# Minibinder variants against the Death-on-curing protein

The target was the Death-on-curing protein from Lactobacillales.

Target sequence: MNKITYFDLADVIKYHDFIIEQTTGLPGIKDKGQLESVLYHIQNDNYYPTFEDKLTHLVYAIVEFHMFYDGNKRTSIIMGAYFLDINGLDGLTGTFIEEMENIVLWVAQGRIDKNFLLDIISSILEHEKLSDEIKLRLAMI

Starting binder sequence: MRILRIMLKVAERWNFSPEQKYGILKILLLNIKSEEFRREFRRVARESKGELKEIFERVLRKHGNQ

The predicted pose of the binder on its target:
Amino acid sequence: MNKITYFDLADVIKYHDFIIEQTTGLPGIKDKGQLESVLYHIQNDNYYPTFEDKLTHLVYAIVEFHMFYDGNKRTSIIMGAYFLDINGLDGLTGTFIEEMENIVLWVAQGRIDKNFLLDIISSILEHEKLSDEIKLRLAMI
Amino acid sequence: MRILRIMLKVAERWNFSPEQKYGILKILLLNIKSEEFRREFRRVARESKGELKEIFERVLRKHGNQ
């Protein structure tokens, strides 16, 4: 795999703030240090060896750690799509945005755990769609 | 730079109102200062059709001078 391109904390906050301004949600970040830690740790190949592992943790952490007062689900999708795009996977961003809309909601509700999220994201990246196995598992959550 | 296309995909998928689409485009144009972004913004505006094109044109008319 080619070297992975990352974005920083300023990018996440900026794009989150753009969304909040338009949706009139509660502005602000609850835990800037935790978000900074997430962005640092996904760069560690010992813990997140594949691009899929990194993308999964990024999305999961933004949703589950509630680092912003509002917009965590939307921010997770936008930043995930951005991560794909800056790493040459722009052809997958449309599918990612479409499929992840319901997925991040179900993660926030506790119906999809991190391991299942990894399987879902891996299916999107490998097959450019949700596999039949993933769809069956989603029907049973 | 590519954030414009991502935000537009999100706005369409999540059924943003015309006012919300206007707001997103306005904020992107006012806050991303690179000439490369401005060229892409105008290019996407030209490629756009229907209501989205009208929204782009309104944003550019009101906020496009820098």
């Amino acid at each position: 795999m080619n070297k992975i391109t990352y974005f920083d904390l300023a990018d996440v906050i900026k794009y989150h703030d753009f969304i909040i301004e338009q949706t009139t949600g509660l502005p602000g970040i609850k835990d800037k240090g935790q978000l900074e830690s997430v962005l640092y740790h996904i760069q560690n190949d010992n813990y997140y060896p594949t691009f899929e592992d990194k993308l999964t943790h990024l999305v999961y952490a933004i949703v589950e750690f509630h680092m912003f007062y509002d917009g965590n689900k939307r921010t997770s999708i936008i930043m995930g799509a951005y991560f794909l795009d800056i790493n040459g996977l722009d052809g997958l961003t449309g599918t990612f945005i479409e499929e992840m809309e319901n997925i991040v909601l179900w993660v926030a509700q506790g119906r999809i755990d991190k391991n299942f999220l990894l399987d879902i994201i891996s299916s999107i990246l490998e097959h450019e769609k949700l596999s039949d196995e993933i769809k069956l598992r989603l029907a049973m959550i | 730079m590519r954030i414009l296309r991502i935000m537009l995909k999100v706005a369409e998928r999540w059924n943003f109102s015309p006012e919300q689409k206007y707001g997103i485009l306005k904020i992107l144009l006012l806050n991303i200062k690179s000439e490369e972004f401005r060229r892409e913004f105008r290019r996407v505006a030209r490629e756009s059709k229907g209501e989205l094109k009208e929204i782009f044109e309104r944003v550019l008319r009101k906020h496009g001078n820098q």

Every structure described here, and every gain, loss or tie in binding, was computed rather than measured.

## 1. Ile6→Trp

Ile6, in helix 1 of the binder, packed against target Ala81 and Tyr82. The prediction was that Ile6→Trp, if tested, should come out behind the starting design, the first incumbent. The variant could not be placed reliably on the target. The indole ring was probably too large for the space beside that target helix.

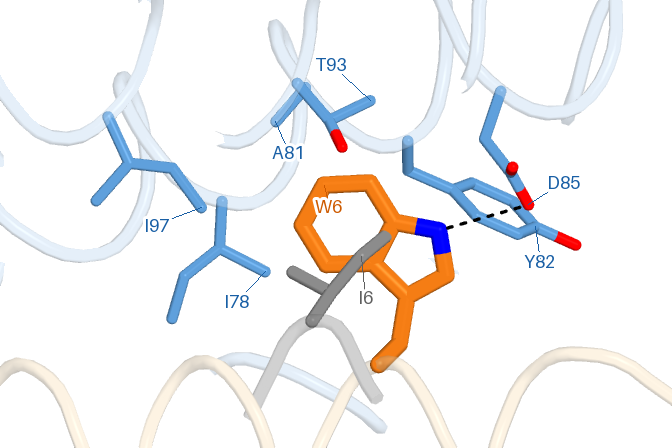
Ile6→Trp, with the old side chain in gray, the new one in orange and target residues including Ala81, Tyr82 and Asp85 in blue. Only one of the repeated predictions is pictured each time, with dashes for its possible hydrogen bonds; only those that persist from model to model count as bonds in the text.

## 2. Val10→Met

Binder Val10, a turn further along helix 1, touched target Ile97. With Val10→Met, predicted binding came out about equal to that of the incumbent, which was retained. Methionine also reached target Ile77 and Ile78, and binder Ile3 and Met7 gained packing. However, binder Arg13 lost its packing on target Ile97 and binder Trp14 left target Ile77, so the gains and losses may have cancelled.

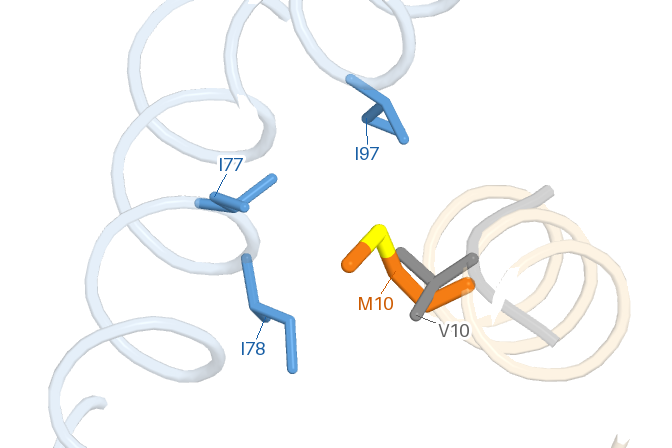
Val10→Met beside target Ile77, Ile78 and Ile97.

## 3. Gln20→Leu

Gln20, in binder helix 2, only grazed target Gln22 and Thr23. In the modelled complex, the Gln20→Leu variant bound less favorably than the incumbent and was dropped. No dependable binding geometry emerged. A leucine side chain cannot form hydrogen bonds, which may have made it a poor neighbour for these polar target residues.

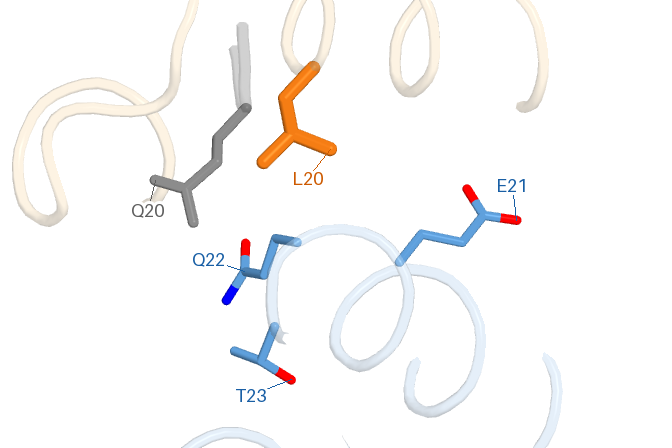
Gln20→Leu near target Glu21, Gln22 and Thr23.

## 4. Ile24→Lys

Binder Ile24, in helix 2, rested against target Gln22. As a variant of the incumbent, Ile24→Lys was predicted to be a weaker binder and was not kept. Its placement was too uncertain for contacts to be assigned. One plausible cost was the partial burial of a charge where a compact hydrophobic side chain had been.

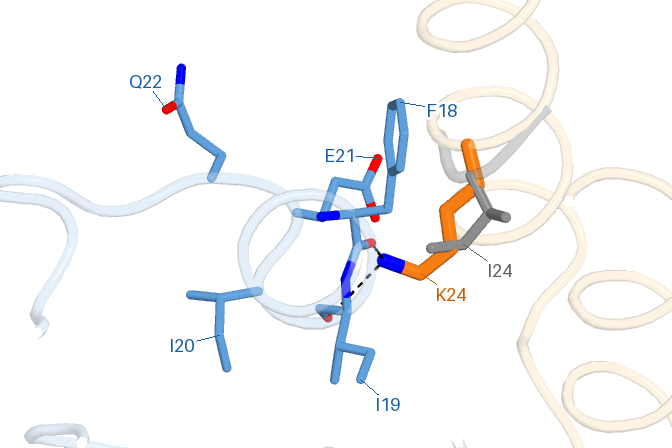
Ile24→Lys with target Phe18, Ile19 and Gln22.

## 5. Gly23→Leu

Gly23, in binder helix 2, hydrogen-bonded through its backbone to target Gln22. If tested, Gly23→Leu was expected to trail the incumbent, which stayed. The prediction did not settle on a trustworthy complex. Having no side chain, glycine probably let the target approach the binder backbone, and leucine may have blocked the way.

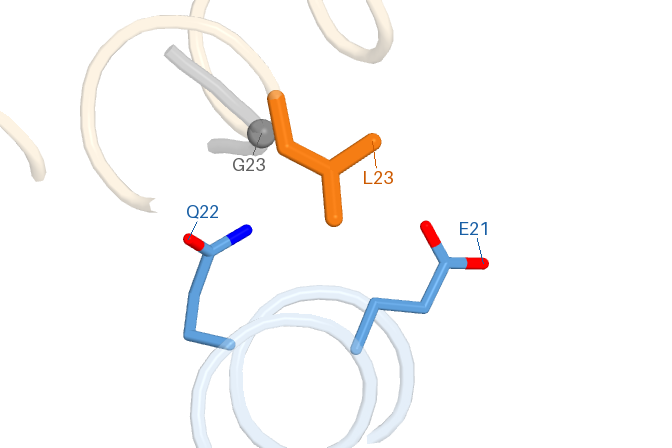
Gly23→Leu beside target Glu21 and Gln22.

## 6. Gln20→Tyr

This design placed an aromatic ring where binder Gln20 lightly touched target Gln22 and Thr23. With Gln20→Tyr, computed binding came out weaker than for the incumbent, and the mutation was discarded. There was no reliable arrangement to inspect. Tyrosine can form hydrogen bonds, but its rigid ring may have fitted this polar spot less well than a flexible amide.

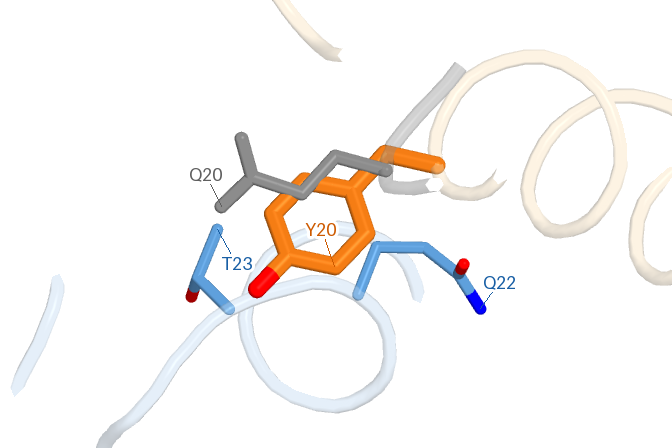
Gln20→Tyr near target Gln22 and Thr23.

## 7. Ile24→Tyr

Tyrosine replaced binder Ile24, which lay against target Gln22. In the modelled complex, Ile24→Tyr bound less favorably than the incumbent, still the starting design. Its position on the target remained unclear. Taken with the lysine result, this suggested that the site tolerated longer, more polar side chains poorly.

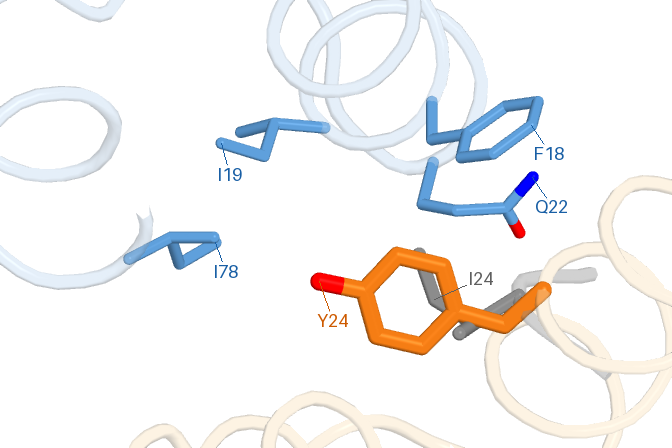
Ile24→Tyr with target Phe18, Ile19, Gln22 and Ile78.

## 8. Ile27→Leu

Ile27, in binder helix 2, contacted target Phe18, Glu21 and Gln22. As a variant of the incumbent, Ile27→Leu was predicted to be a far stronger binder, and it became the new incumbent.

Leucine kept the contacts with target Phe18 and Glu21 but not, in this model, with Gln22. Over in helix 1, binder Ile3 gained target Tyr82, and binder Met7 gained target Tyr15 and Ile19. Leucine branches further from the backbone than isoleucine and suits a helix better. The change in shape may have let both binder helices seat more closely on the target.

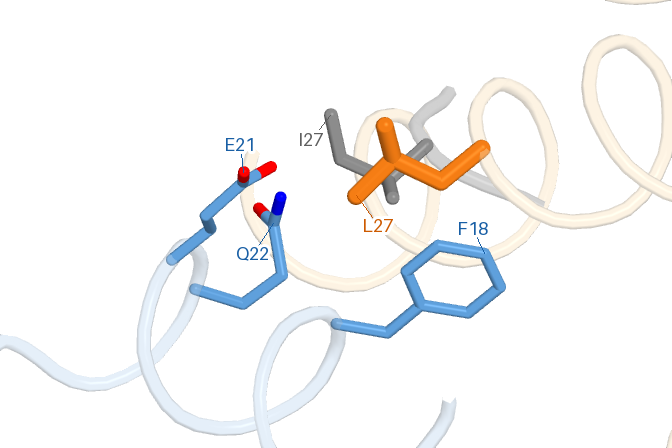
Ile27→Leu beside target Phe18, Glu21 and Gln22.

## 9. Ile6→Val

In the Leu27 background, binder Ile6, which touched target Ala81 and Tyr82, was shortened by one carbon. If tested, Ile6→Val was expected to come out ahead of the incumbent, and it was carried forward.

Valine packed against target Ala81 and Asp85. Binder Arg5 gained a salt bridge to target Asp85 and contact with Asp90, whose backbone also formed a hydrogen bond with binder Lys9. Binder Lys9, Val10 and Gln20 each lost some packing. The smaller residue probably let helix 1 settle towards the aspartates, a reading consistent with the setback from tryptophan here.

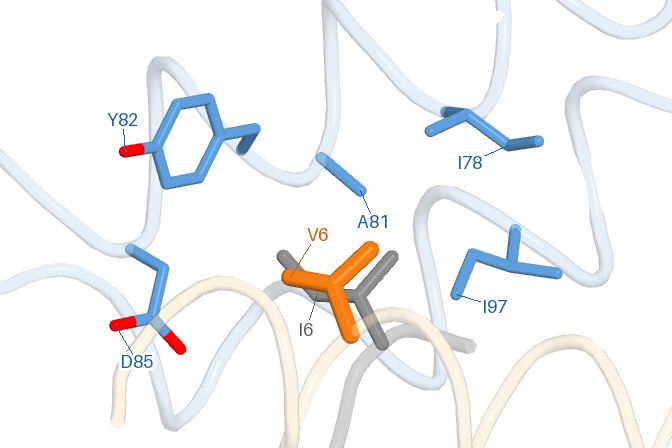
Ile6→Val with target Ala81, Tyr82 and Asp85.

## 10. Gln20→Ser

In the incumbent, binder Gln20 now hydrogen-bonded to the backbone of target Gln22. With Gln20→Ser, predicted binding came out far weaker, so the incumbent stood. Serine kept that bond, while binder Leu27 lost a contact it had regained with target Gln22, and binder Val10 picked up target Ile78. These small shifts did not explain so large a drop. With leucine and tyrosine also disfavored, both the reach and the polarity of glutamine seemed to matter.

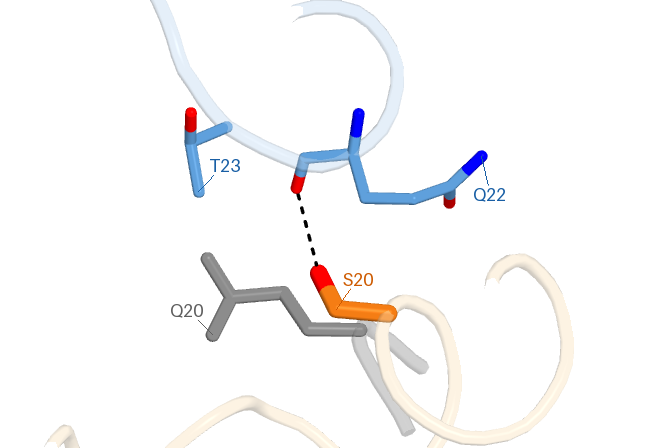
Gln20→Ser near target Gln22 and Thr23.

## 11. Glu40→Asp

Glu40, in binder helix 3, had no lasting contact with the target. In the modelled complex, the Glu40→Asp variant bound more favorably than the incumbent and replaced it, adding Asp40 to Val6 and Leu27. Aspartate kept the negative charge on a shorter side chain and likewise made no persistent target contact. The interface offered no explanation for the gain.

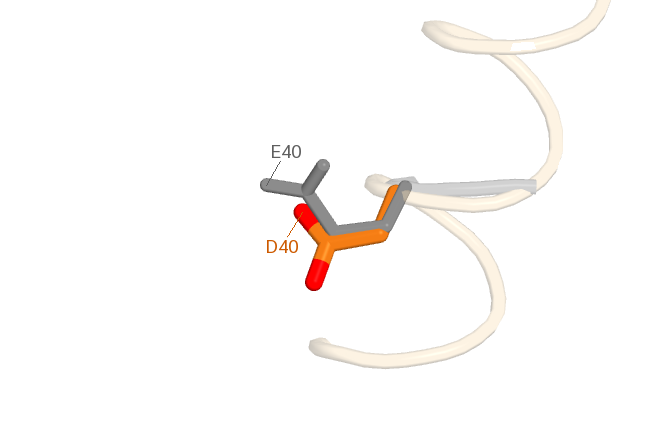
Glu40→Asp, with no target residue close enough to be drawn.

## 12. Glu19→Asp

Glu19, in binder helix 2, only brushed target Gln22. As a variant of the incumbent, Glu19→Asp was predicted to be about as effective a binder and was not adopted. Aspartate made the same marginal contact, so side-chain length probably mattered little at this edge of the interface.

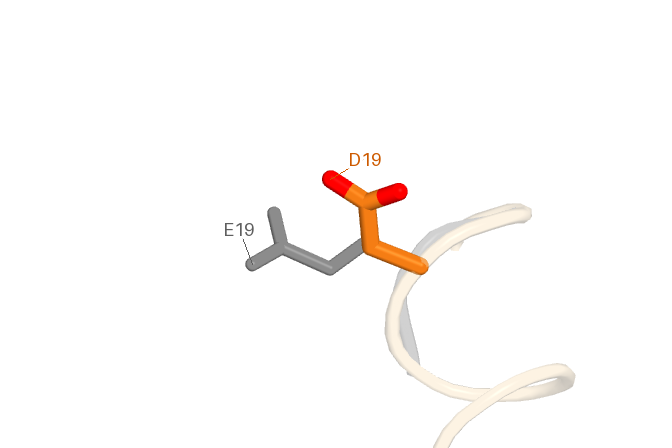
Glu19→Asp, with no target residue near enough to appear.

## 13. Ile3→Trp

Ile3, early in binder helix 1, packed against target Tyr15 and Tyr82. If tested, Ile3→Trp was expected to fall far behind the incumbent, and it was set aside.

Tryptophan touched both tyrosines, hydrogen-bonded to Tyr82 and reached target Asp11 and Met79. Binder Val6 and Leu28 also gained packing. Against that, binder Met7 left target Tyr15, and target Glu101 lost its packing with binder Arg13 and its hydrogen bond with binder Trp14. The large ring may have levered helix 1 out of position, adding local contacts at the expense of those further along.

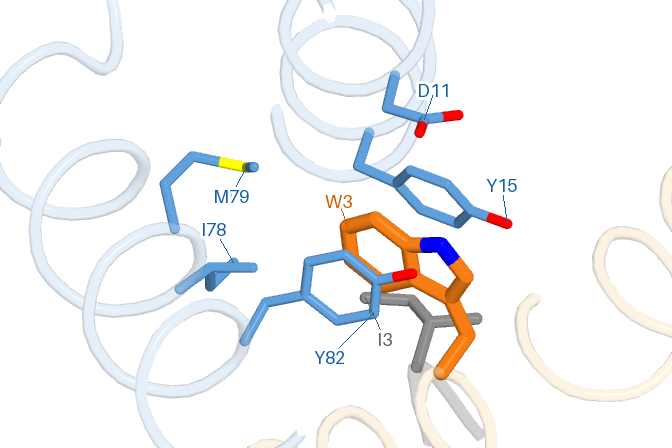
Ile3→Trp among target Asp11, Tyr15, Met79 and Tyr82.

## 14. Phe16→Leu

Phe16, in the loop between binder helices 1 and 2, lay on target Ile19 and Thr23. With Phe16→Leu, computed binding came out about level with that of the incumbent, which remained in place. Leucine touched only Thr23, but binder Trp14 took up the contact with target Ile19, perhaps compensating for the missing ring. Binder Arg13 and Trp14 lost the same contacts with target Glu101 as in the previous design, so those losses alone were unlikely to explain that design's large drop.

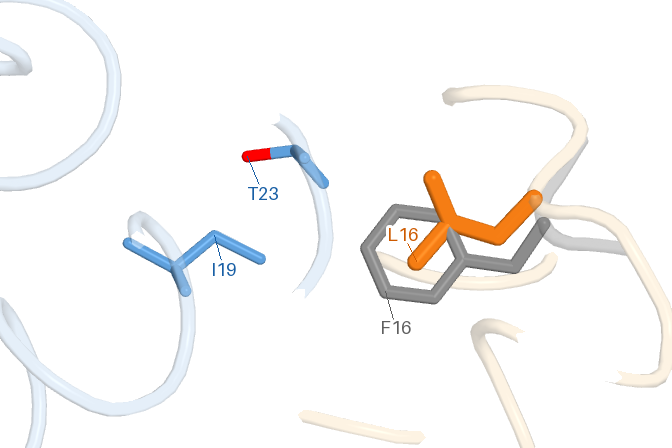
Phe16→Leu beside target Ile19 and Thr23.

## 15. Ile3→Tyr

Tyrosine replaced binder Ile3 at its contact with target Tyr15 and Tyr82. In the modelled complex, Ile3→Tyr bound far less favorably than the incumbent and was not carried forward.

The new ring kept both contacts, reached target Lys14 and hydrogen-bonded to target Asp11. Binder Arg2 left target Asp85 and Ile86 for a salt bridge with Asp11, and binder Arg5 lost target Asp90. As with tryptophan, a bulky aromatic residue appeared to displace helix 1, and its added contacts did not make up for the shift.

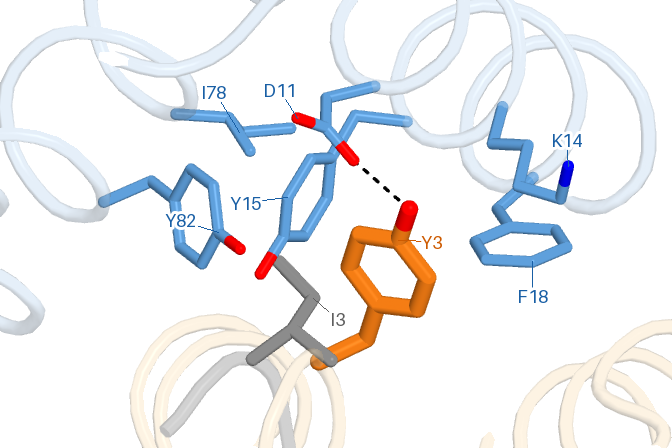
Ile3→Tyr among target Asp11, Lys14, Tyr15 and Tyr82.

## 16. Arg13→Tyr

Arg13, in binder helix 1, lay along target Ile97, Glu98 and Glu101 and formed a salt bridge with Glu101. As a variant of the incumbent, Arg13→Tyr was predicted to bind about equally well, and arginine stayed. Tyrosine covered target Gly94, Ile97 and Glu98, and binder Lys9 gained packing on target Thr93. This packing may have offset the loss of the salt bridge and of the hydrogen bond from binder Trp14 to target Glu101.

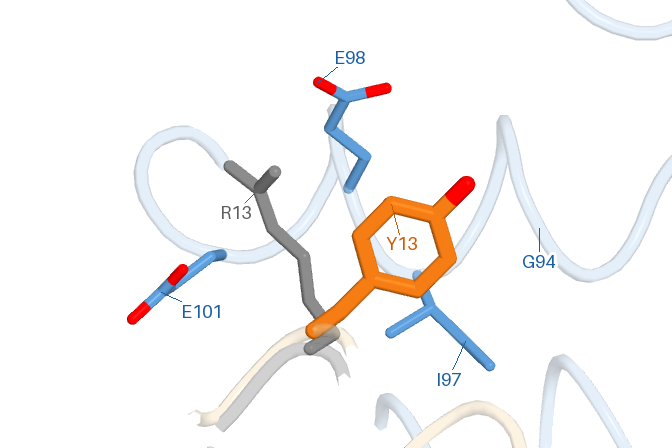
Arg13→Tyr with target Gly94, Ile97, Glu98 and Glu101.

## 17. Arg2→Lys

Arg2, at the start of binder helix 1, rested on target Asp85 and Ile86. If tested, Arg2→Lys was expected to finish roughly level with the incumbent, which was kept. Lysine preserved both contacts and added target Tyr82. Either long, positively charged side chain seemed to serve beside the acidic Asp85.

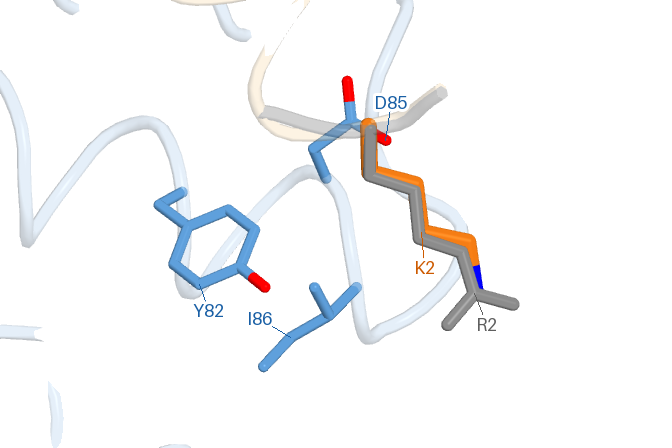
Arg2→Lys beside target Tyr82, Asp85 and Ile86.

## The final design and what the target favored

The best design overall was Ile6→Val/Ile27→Leu/Glu40→Asp. It was predicted to bind far better than the starting design, and its interface was modelled with confidence.

Final binder sequence: MRILRVMLKVAERWNFSPEQKYGILKLLLLNIKSEEFRRDFRRVARESKGELKEIFERVLRKHGNQ

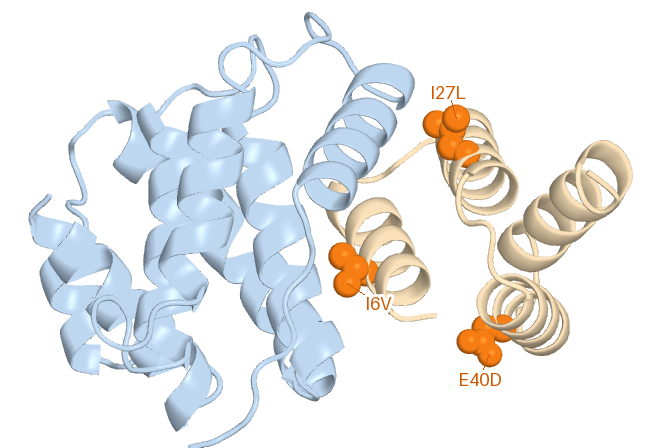
The whole final complex, with the target in pale blue, the binder in pale orange and the side chains that differ from the start as orange spheres.

Along binder helix 1, the predictions favored compact aliphatic side chains near the target's tyrosines: Ile3 against target Tyr15 and Tyr82, and Val6 against target Ala81 and Asp85. Binder Met7, Val10 and Trp14 extended this hydrophobic face over target Tyr15, Ile97, Ile77 and Ile78. Basic residues bordered it, with binder Arg2 and Arg5 at target Asp85, binder Lys9 at target Asp90 and Thr93, and binder Arg13 at target Glu101. There was some latitude, since lysine at binder position 2, methionine at 10, tyrosine at 13 and leucine at loop position 16 were each about neutral.

Binder helix 2 lay across target Phe18, Glu21 and Gln22. Here the predictions strongly favored leucine over isoleucine at binder position 27, which shared target Phe18 with binder Ile24, Leu28 and Asn31. Around target Gln22, they preferred a hydrogen-bonding glutamine at binder position 20, glycine at 23 and a hydrophobic isoleucine at 24 to every replacement tried. Away from the interface they favored binder Asp40, for no reason visible in the contacts.

The predictions argued against large aromatic residues at binder positions 3 and 6, bulk at 23, long polar or charged side chains at 24, and the loss of glutamine at 20. Overall, they favored side chains that appeared to let both helices sit closely on the target over larger ones that merely touched more of it.